Q: What is the target, and where is its site?

A: It is the plasmid stabilization system protein ParE from Sphingomonas, or possibly one domain of it. The site is a largely helical surface with one strand residue alongside, and the binder is a nanobody. All structures and binding outcomes here are computational predictions, and none has been measured.

Q: These are the starting sequences, each numbered sequentially along its chain rather than by an antibody scheme.

Target: MADLRWANLALADLDAIVRHHQASDPALGVELVERIVAAGAFLAQLPEAGPLTIRGRRKWRVPKTPYLLFYRVAPDHIRVLRVLHGARDLAGRQ

Nanobody: QVQLVESGGGLVQPGRSLRLSCAASGYIFLVLTMAWYRQAPGKQRELVASISSGGSTNYADSVKGRFTISRDNGKNTVYLQMNSLKPEDTAVYYCNVDEIGYWGQGTQVTVSS

The predicted pose of the binder on its target:
Amino acid sequence: MADLRWANLALADLDAIVRHHQASDPALGVELVERIVAAGAFLAQLPEAGPLTIRGRRKWRVPKTPYLLFYRVAPDHIRVLRVLHGARDLAGRQ
Amino acid sequence: QVQLVESGGGLVQPGRSLRLSCAASGYIFLVLTMAWYRQAPGKQRELVASISSGGSTNYADSVKGRFTISRDNGKNTVYLQMNSLKPEDTAVYYCNVDEIGYWGQGTQVTVSS
Repeated sequence: MADLRWANLALADLDAIVRHHQASDPALGVELVERIVAAGAFLAQLPEAGPLTIRGRRKWRVPKTPYLLFYRVAPDHIRVLRVLHGARDLAGRQ
Repeated sequence: QVQLVESGGGLVQPGRSLRLSCAASGYIFLVLTMAWYRQAPGKQRELVASISSGGSTNYADSVKGRFTISRDNGKNTVYLQMNSLKPEDTAVYYCNVDEIGYWGQGTQVTVSS
């Protein structure tokens, strides 16, 4: 079982999700973050679950959300690099 | 940038009070559990108190009845009110977000006559 780490950009991505929903549907912001954090914890238990993408990153769709985790596997941890909306994944952007 | 900044530590006499603050930057802290930990020299870091996004609190047995954790979401700040301080409360106190493993820098509390 690998340790779970979050890059600063991934934390900023989570922060933006919460911020985006604060005025309209704060409960949705809570639900989305809970599911995303749970997906990260699952990947720490099974690091190779996400298929490889470019630059040695893996991606994983967070169940019941439109978000993707992009992460990298190291010998002793996984590191979530970004949390991006699935529609933006096609541009190859961070 | 997501940041946690602790303040309010200092040197106080036994029986006095201090109020620690943890100022958080960002909206993510509104939806996560915030906690205070402490570490005395030569000892392991220990949980002191936690508060969920919904306001549910939990305390270590050694501080129950003396310390109170609270949060002010309008100021994005978590507080630890520490009353009836004892020499054994001397430690560096850290603010923490357990779900993402994020830690502040710590603030020193020294309780001494």

How do they meet?

A: In the nanobody's CDR1 loop, Tyr27 lies against target Val18, Arg19 and Gln22, and Ile28 against target Leu14 and Asp15. Both form backbone hydrogen bonds to that aspartate. Binder Val31 covers target Val18, Val30 and Val33. In CDR3, Glu99 meets target Val37, and Ile100 meets target Trp6 and Leu11. That leucine also touches the binder's Tyr102 and framework Val2. This design is the initial running best, and each step modifies, and is judged against, the running best at that point.

Q: What does p.Tyr27Ile + p.Val31Met + p.Leu32Thr do?

A: The predicted effect is negative, and the variant cannot be placed on the target with confidence. The replacements remove the ring lying on target Val18, Arg19 and Gln22, put a longer, flexible chain among the target's valines, and add polarity where binder Leu32 grazed target Val33. Any of these could be responsible. The starting design stays.

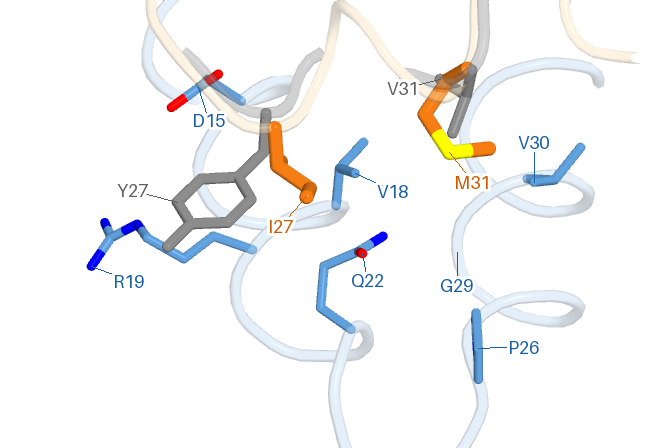
Close-up of p.Tyr27Ile + p.Val31Met laid onto the earlier pose near target Val18, Arg19, Gln22 and Val30, with old side chains gray, new ones orange and target residues blue. Here and below, any dashes link polar atoms that lie close in one sampled model; the text goes by what most predictions agree on, which may be fewer bonds.

Q: And p.Leu30Tyr?

A: The predicted effect is neutral. Binder Leu30 only brushes target Gln22, and tyrosine finds no lasting partner, so this position probably lies at the rim of the interface. Leucine is kept.

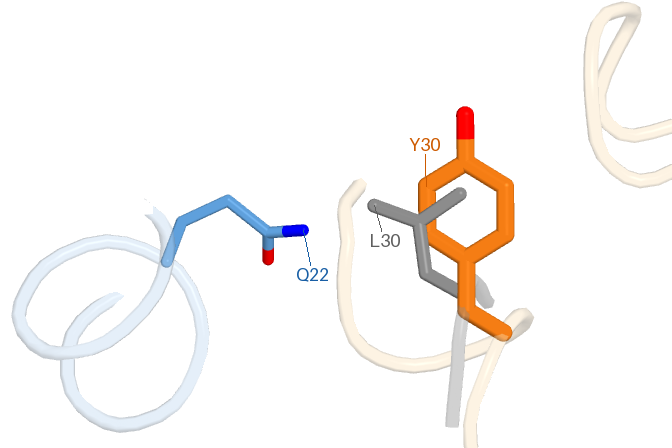
Close-up of p.Leu30Tyr with target Gln22.

Q: What about p.Tyr27Trp + p.Ile28Leu + p.Val31Ile?

A: The predicted effect is strongly positive, and this becomes the running best. All three positions keep their partners: Trp27 on target Val18, Arg19 and Gln22, Leu28 on target Leu14 and Asp15, and Ile31 on the three target valines. Both backbone hydrogen bonds survive, although binder Ile100 loses target Leu11. A broader ring, a shifted branch point and an extra carbon may fill the same surface more snugly, but this step cannot divide the credit.

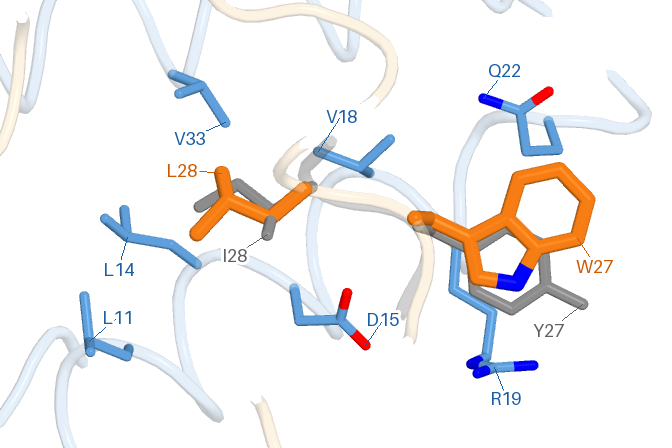
Close-up of p.Tyr27Trp + p.Ile28Leu with target Leu14, Asp15, Val18, Arg19 and Gln22.

Q: How does p.Gly26Arg fare?

A: It has a large negative predicted effect and is dropped. Binder Gly26 sits just within reach of target Asp15, so a salt bridge might seem possible, yet no reliable complex emerges. There may be too little room, or the loop may need glycine's backbone freedom just ahead of the hydrogen-bonding residues.

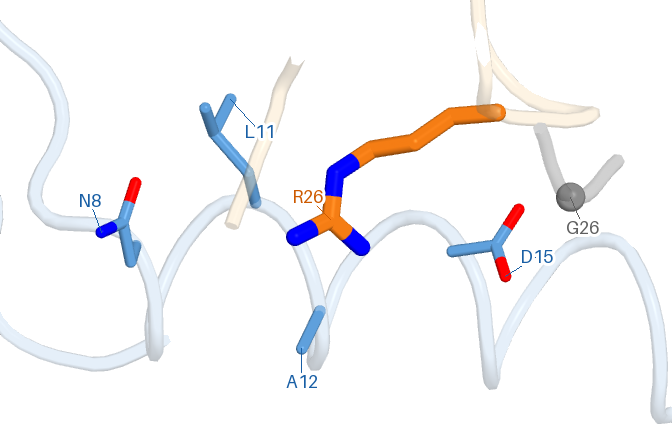
Close-up of p.Gly26Arg with target Asn8, Leu11, Ala12 and Asp15.

Q: What follows from p.Glu99Tyr?

A: The predicted effect is sharply negative, so glutamate stays. In the running best, binder Glu99 only skims target Val37. An aromatic ring could in principle cover a valine better, but the binding arrangement becomes uncertain. So faint a contact does not explain the loss.

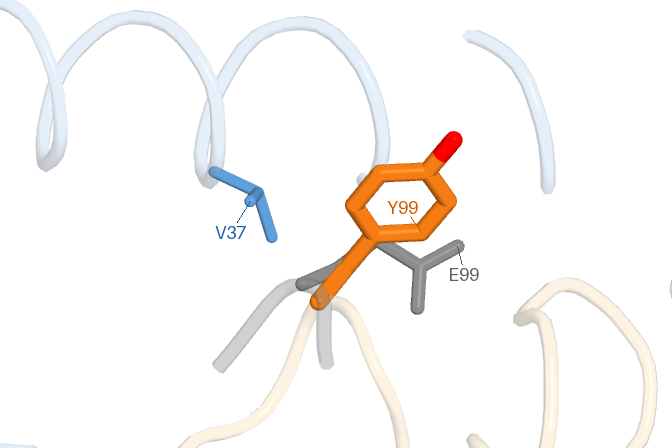
Close-up of p.Glu99Tyr laid onto the earlier pose, with target Val37.

Q: And p.Gly26Asp + p.Ile31Leu + p.Glu99Asp?

A: This set is rejected, with a strongly negative predicted effect and no dependable placement. Binder Asp26 would bring a like charge near target Asp15, Leu31 changes the shape offered to the target's valines, and Asp99 shortens the reach toward target Val37. Repulsion is plausible, but no single replacement can be blamed.

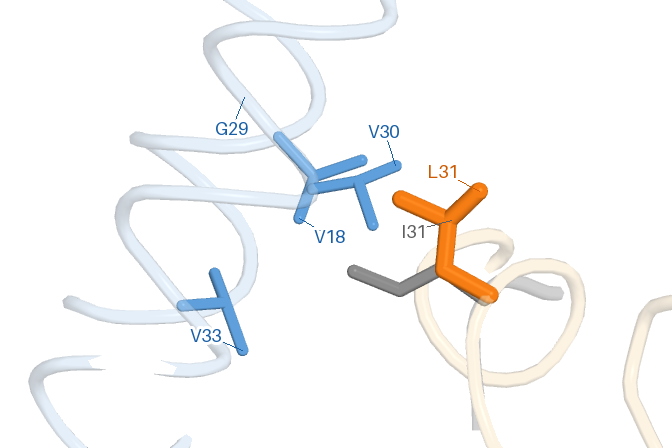
Close-up of p.Ile31Leu laid onto the earlier pose, with target Val18, Val30 and Val33.

Q: What does p.Ile100Gln do?

A: Its predicted effect is heavily negative. Binder Ile100 rests against target Trp6, whereas the glutamine variant has no well-defined position on the target. A polar amide is probably a poor substitute for hydrocarbon beside that ring. Isoleucine remains.

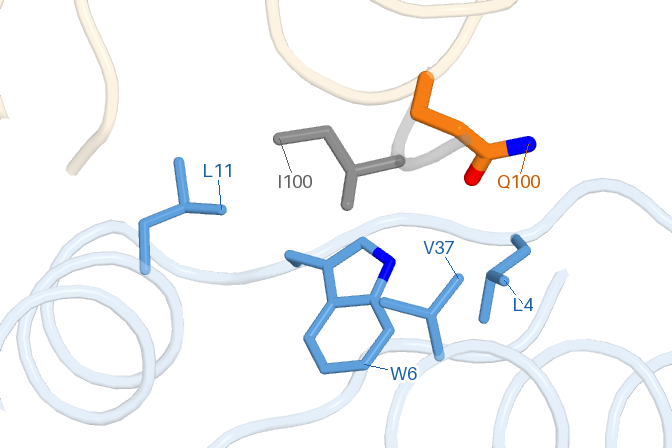
Close-up of p.Ile100Gln laid onto the earlier pose, with target Leu4, Trp6, Leu11 and Val37.

Q: What happens with p.Leu28Ile?

A: The predicted effect is negative, and large. Binder Leu28 lies on target Leu14 and Asp15 and hydrogen-bonds to the latter through the backbone; with isoleucine, the model loses confidence in the complex. The two are isomers, so shape is the likely cause, since isoleucine branches closer to the backbone. This undoes one of the three accepted replacements, showing that leucine matters to the prediction alongside binder Trp27 and Ile31. It is retained.

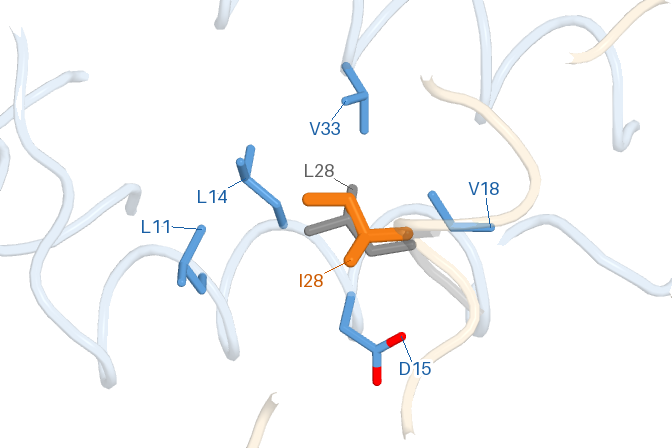
Close-up of p.Leu28Ile with target Leu11, Leu14, Asp15, Val18 and Val33.

Q: And p.Leu28Tyr?

A: A strongly negative effect is predicted, and the running best is unchanged. Leucine's contacts with target Leu14 and Asp15 give way to an unresolved arrangement. A rigid ring with a hydroxyl tip may be too large for the space, which again suggests that this position selects for shape.

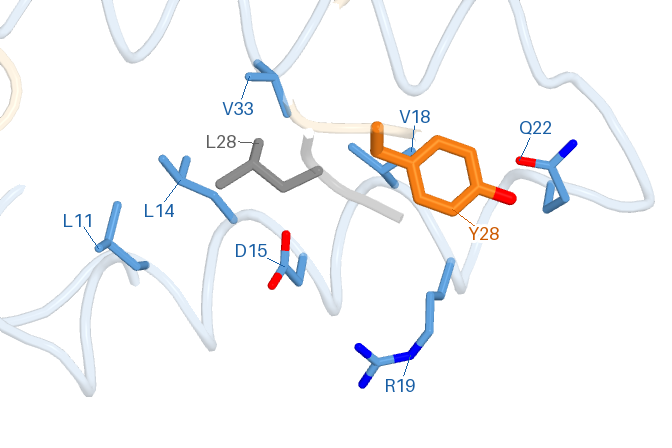
Close-up of p.Leu28Tyr with target Leu11, Leu14, Asp15, Val18 and Val33.

Q: How about p.Ile100Leu?

A: Here the predicted effect is neutral. Binder Leu100 keeps target Trp6 and adds target Leu11, while binder Leu28 picks up target Val33. The extra contacts bring no clear benefit, so Ile100 stays. Given the glutamine result, this position seems to need nonpolar character while tolerating either branching pattern.

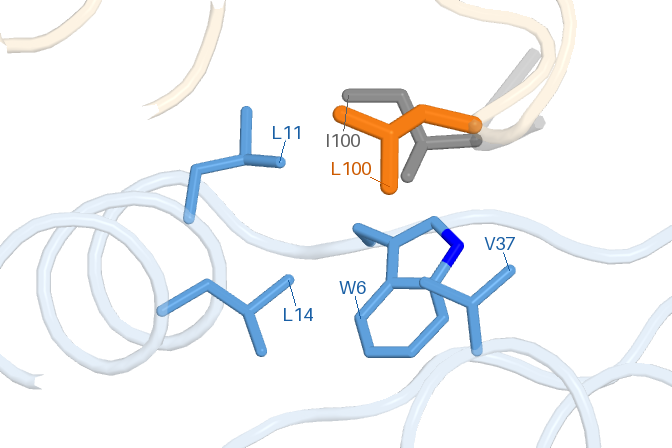
Close-up of p.Ile100Leu with target Trp6, Leu11, Leu14 and Val37.

Q: What comes of p.Gly26Ala?

A: The effect is predicted to be negative, so glycine is kept. Binder Ala26 presses against target Asp15, which glycine hardly reached, and binder Leu28 gains target Val33. However, the contact that framework Val2 makes with target Asp15 in the running best disappears. Even a methyl group seems to disturb this corner, consistent with the tight space or backbone constraint suggested by arginine.

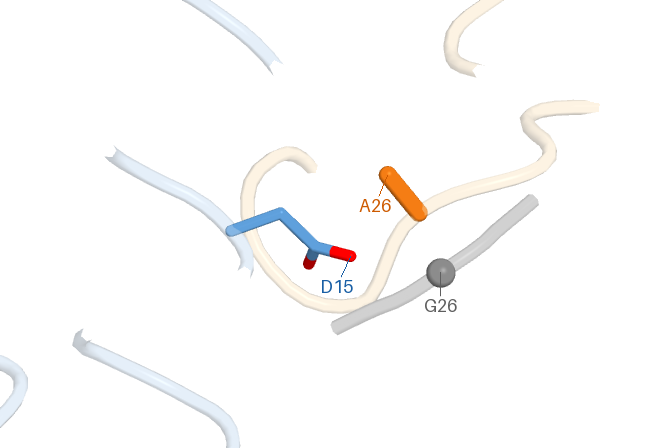
Close-up of p.Gly26Ala with target Asp15.

Q: What about p.Leu28Phe + p.Ile31Val + p.Ile100Tyr?

A: Together they have a large negative predicted effect and are discarded. Rings replace the aliphatic chains facing target Leu14 and Trp6, the residue on the target's valines shrinks, and no trustworthy complex results. Binder Phe28 may crowd its site as tyrosine seemed to, though its share cannot be separated.

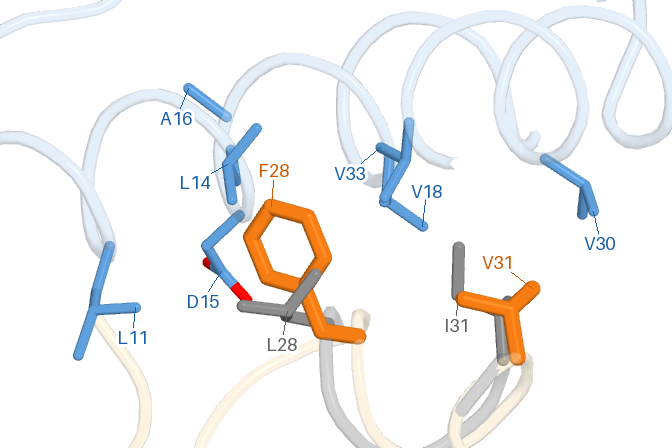
Close-up of p.Leu28Phe + p.Ile31Val laid onto the earlier pose, with target Leu14, Asp15, Val18, Val30 and Val33.

Q: And p.Gly26Glu + p.Leu28Lys + p.Ile31Glu?

A: The predicted effect is severely negative, and none is kept. The variant has no convincing placement. Binder Lys28 and Glu31 would put charges against target Leu14 and the valines, where shedding water is costly, and binder Glu26 would approach the acidic target Asp15. Each is a plausible contributor.

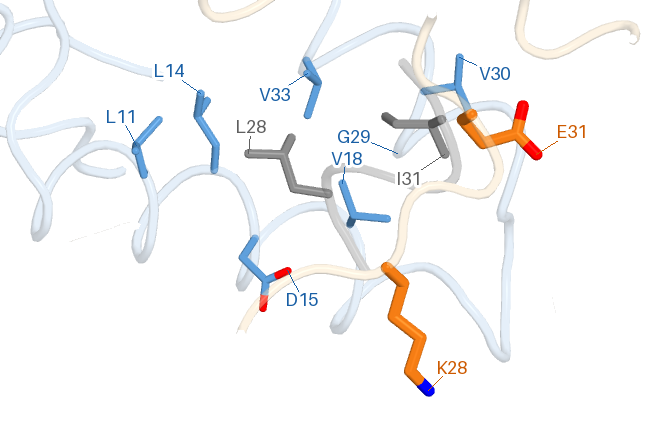
Close-up of p.Leu28Lys + p.Ile31Glu laid onto the earlier pose, with target Leu14, Asp15, Val18, Val30 and Val33.

Q: What does p.Asp98Lys do?

A: The predicted effect is positive, making this the new running best. Neither aspartate nor lysine at this CDR3 position touches the target consistently, so contacts do not explain the gain. The charge reversal might act through the loop's conformation or longer-range electrostatics.

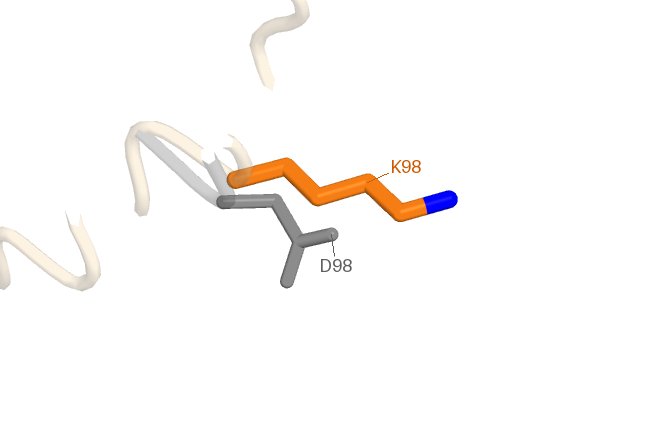
Close-up of p.Asp98Lys, with no target residue near enough to be drawn.

Q: How does p.Trp27Tyr + p.Ile31Leu + p.Tyr102His turn out?

A: The predicted effect is strongly negative, and the running best stands. The partners hardly change: binder Tyr27 keeps the backbone hydrogen bond and its neighbors on the helix, Leu31 stays on the target's valines, and His102 stays on target Leu11. Only the contact between binder Val2 and target Asp15 is lost. Smaller rings and altered branching may fit the same partners less well, but the replacements cannot be judged individually.

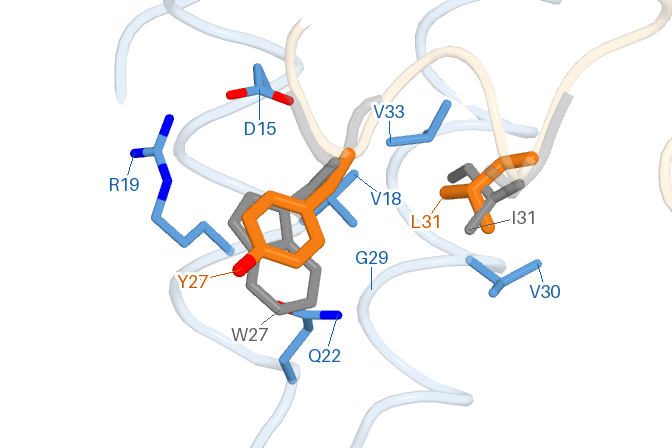
Close-up of p.Trp27Tyr + p.Ile31Leu with target Asp15, Val18, Arg19, Gln22, Val30 and Val33.

Q: And p.Leu28Ile + p.Glu99Ser + p.Ile100Arg?

A: A large negative predicted effect rules this set out, and the model cannot settle on a complex. Binder Ile28 was already unfavorable alone, Ser99 offers less reach toward target Val37, and Arg100 puts a charge where hydrocarbon met target Trp6. Their separate costs are unknown.

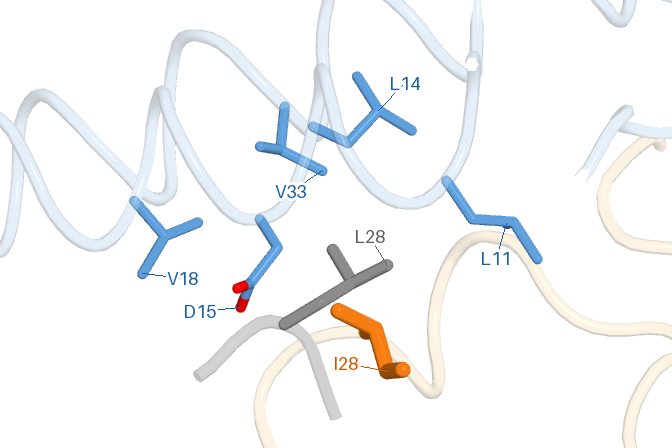
Close-up of p.Leu28Ile from this combination, with target Leu11, Leu14, Asp15, Val18 and Val33.

Q: What about p.Leu28Ile alone, now that the binder carries Lys98?

A: The predicted effect is again strongly negative. This time the contacts can be read: binder Ile28 keeps target Leu14 and the backbone hydrogen bond, and touches target Val33, but no longer packs against target Asp15. That supports the inference that the isomers sit differently on the helix. Leu28 stays.

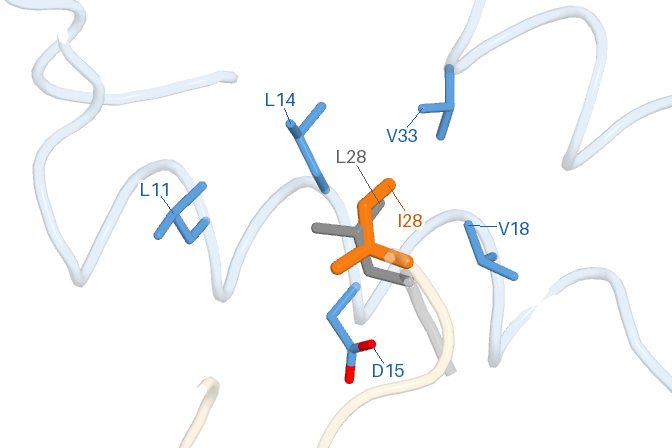
Close-up of p.Leu28Ile alone, with target Leu11, Leu14, Asp15, Val18 and Val33.

Q: What does p.Met34Arg do?

A: Its predicted effect is positive, and it joins the running best. Neither side chain makes a stable contact with the target, so the interface offers no direct explanation. An indirect influence on CDR1 is possible. This methionine usually points into a nanobody's core, so an arginine here would merit a check on folding.

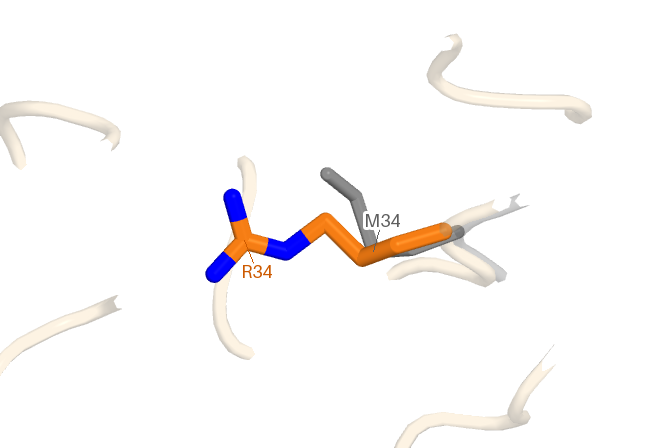
Close-up of p.Met34Arg, with no target residue near enough to be drawn.

Q: And p.Ser52Thr?

A: The predicted effect is essentially neutral, and serine is retained. This CDR2 position has no persistent target contact with either residue, so the added methyl group presumably has little to act on.

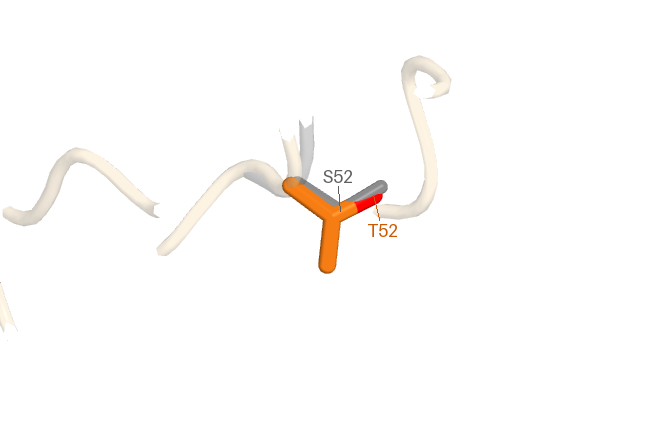
Close-up of p.Ser52Thr, with no target residue near enough to be drawn.

Q: Which design is best overall?

A: It is the one carrying p.Tyr27Trp + p.Ile28Leu + p.Val31Ile + p.Met34Arg + p.Asp98Lys. Its predicted binding is far better than that of the start, and its interface is modelled with confidence.

Final nanobody: QVQLVESGGGLVQPGRSLRLSCAASGWLFLILTRAWYRQAPGKQRELVASISSGGSTNYADSVKGRFTISRDNGKNTVYLQMNSLKPEDTAVYYCNVKEIGYWGQGTQVTVSS

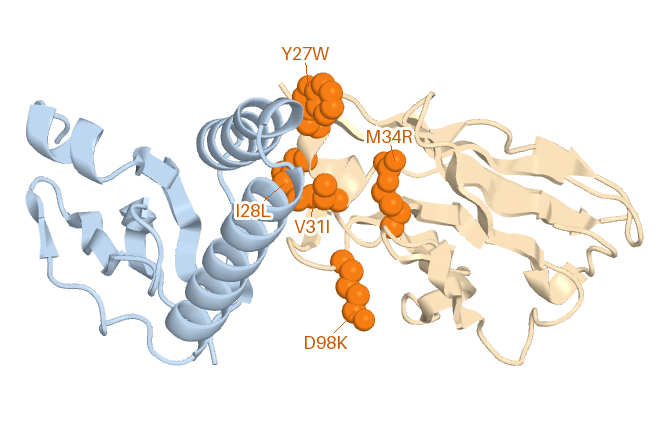
The whole final complex, with the target pale blue, the binder pale orange and the side chains that differ from the start as orange spheres.

Q: What does this target want from a binder?

A: The predictions favor a closely fitted, mostly nonpolar CDR1. Binder Trp27 supplies a broad ring over target Val18, Arg19 and Gln22, and Ile31 a branched chain on target Val18, Val30 and Val33, though neither was tested alone. The clearest preference is for leucine at binder position 28, which in the final model lies on target Leu14, Asp15 and Val33. Positions 27 and 28 also provide the backbone hydrogen bonds to target Asp15.

Beside them, the predictions favor isoleucine or leucine at binder position 100 against target Trp6, with binder Tyr102 on target Leu11 and binder Val2 on target Leu11 and Asp15. Binder Gly26 and Glu99 are best left alone despite their faint contacts, while Arg34 and Lys98 are favored for reasons the contacts do not reveal.

They disfavor adding a side chain at binder position 26, isoleucine or a ring at 28, and polar or charged groups facing the target's hydrophobic patches. Fit appears to count for more than simply adding contacts.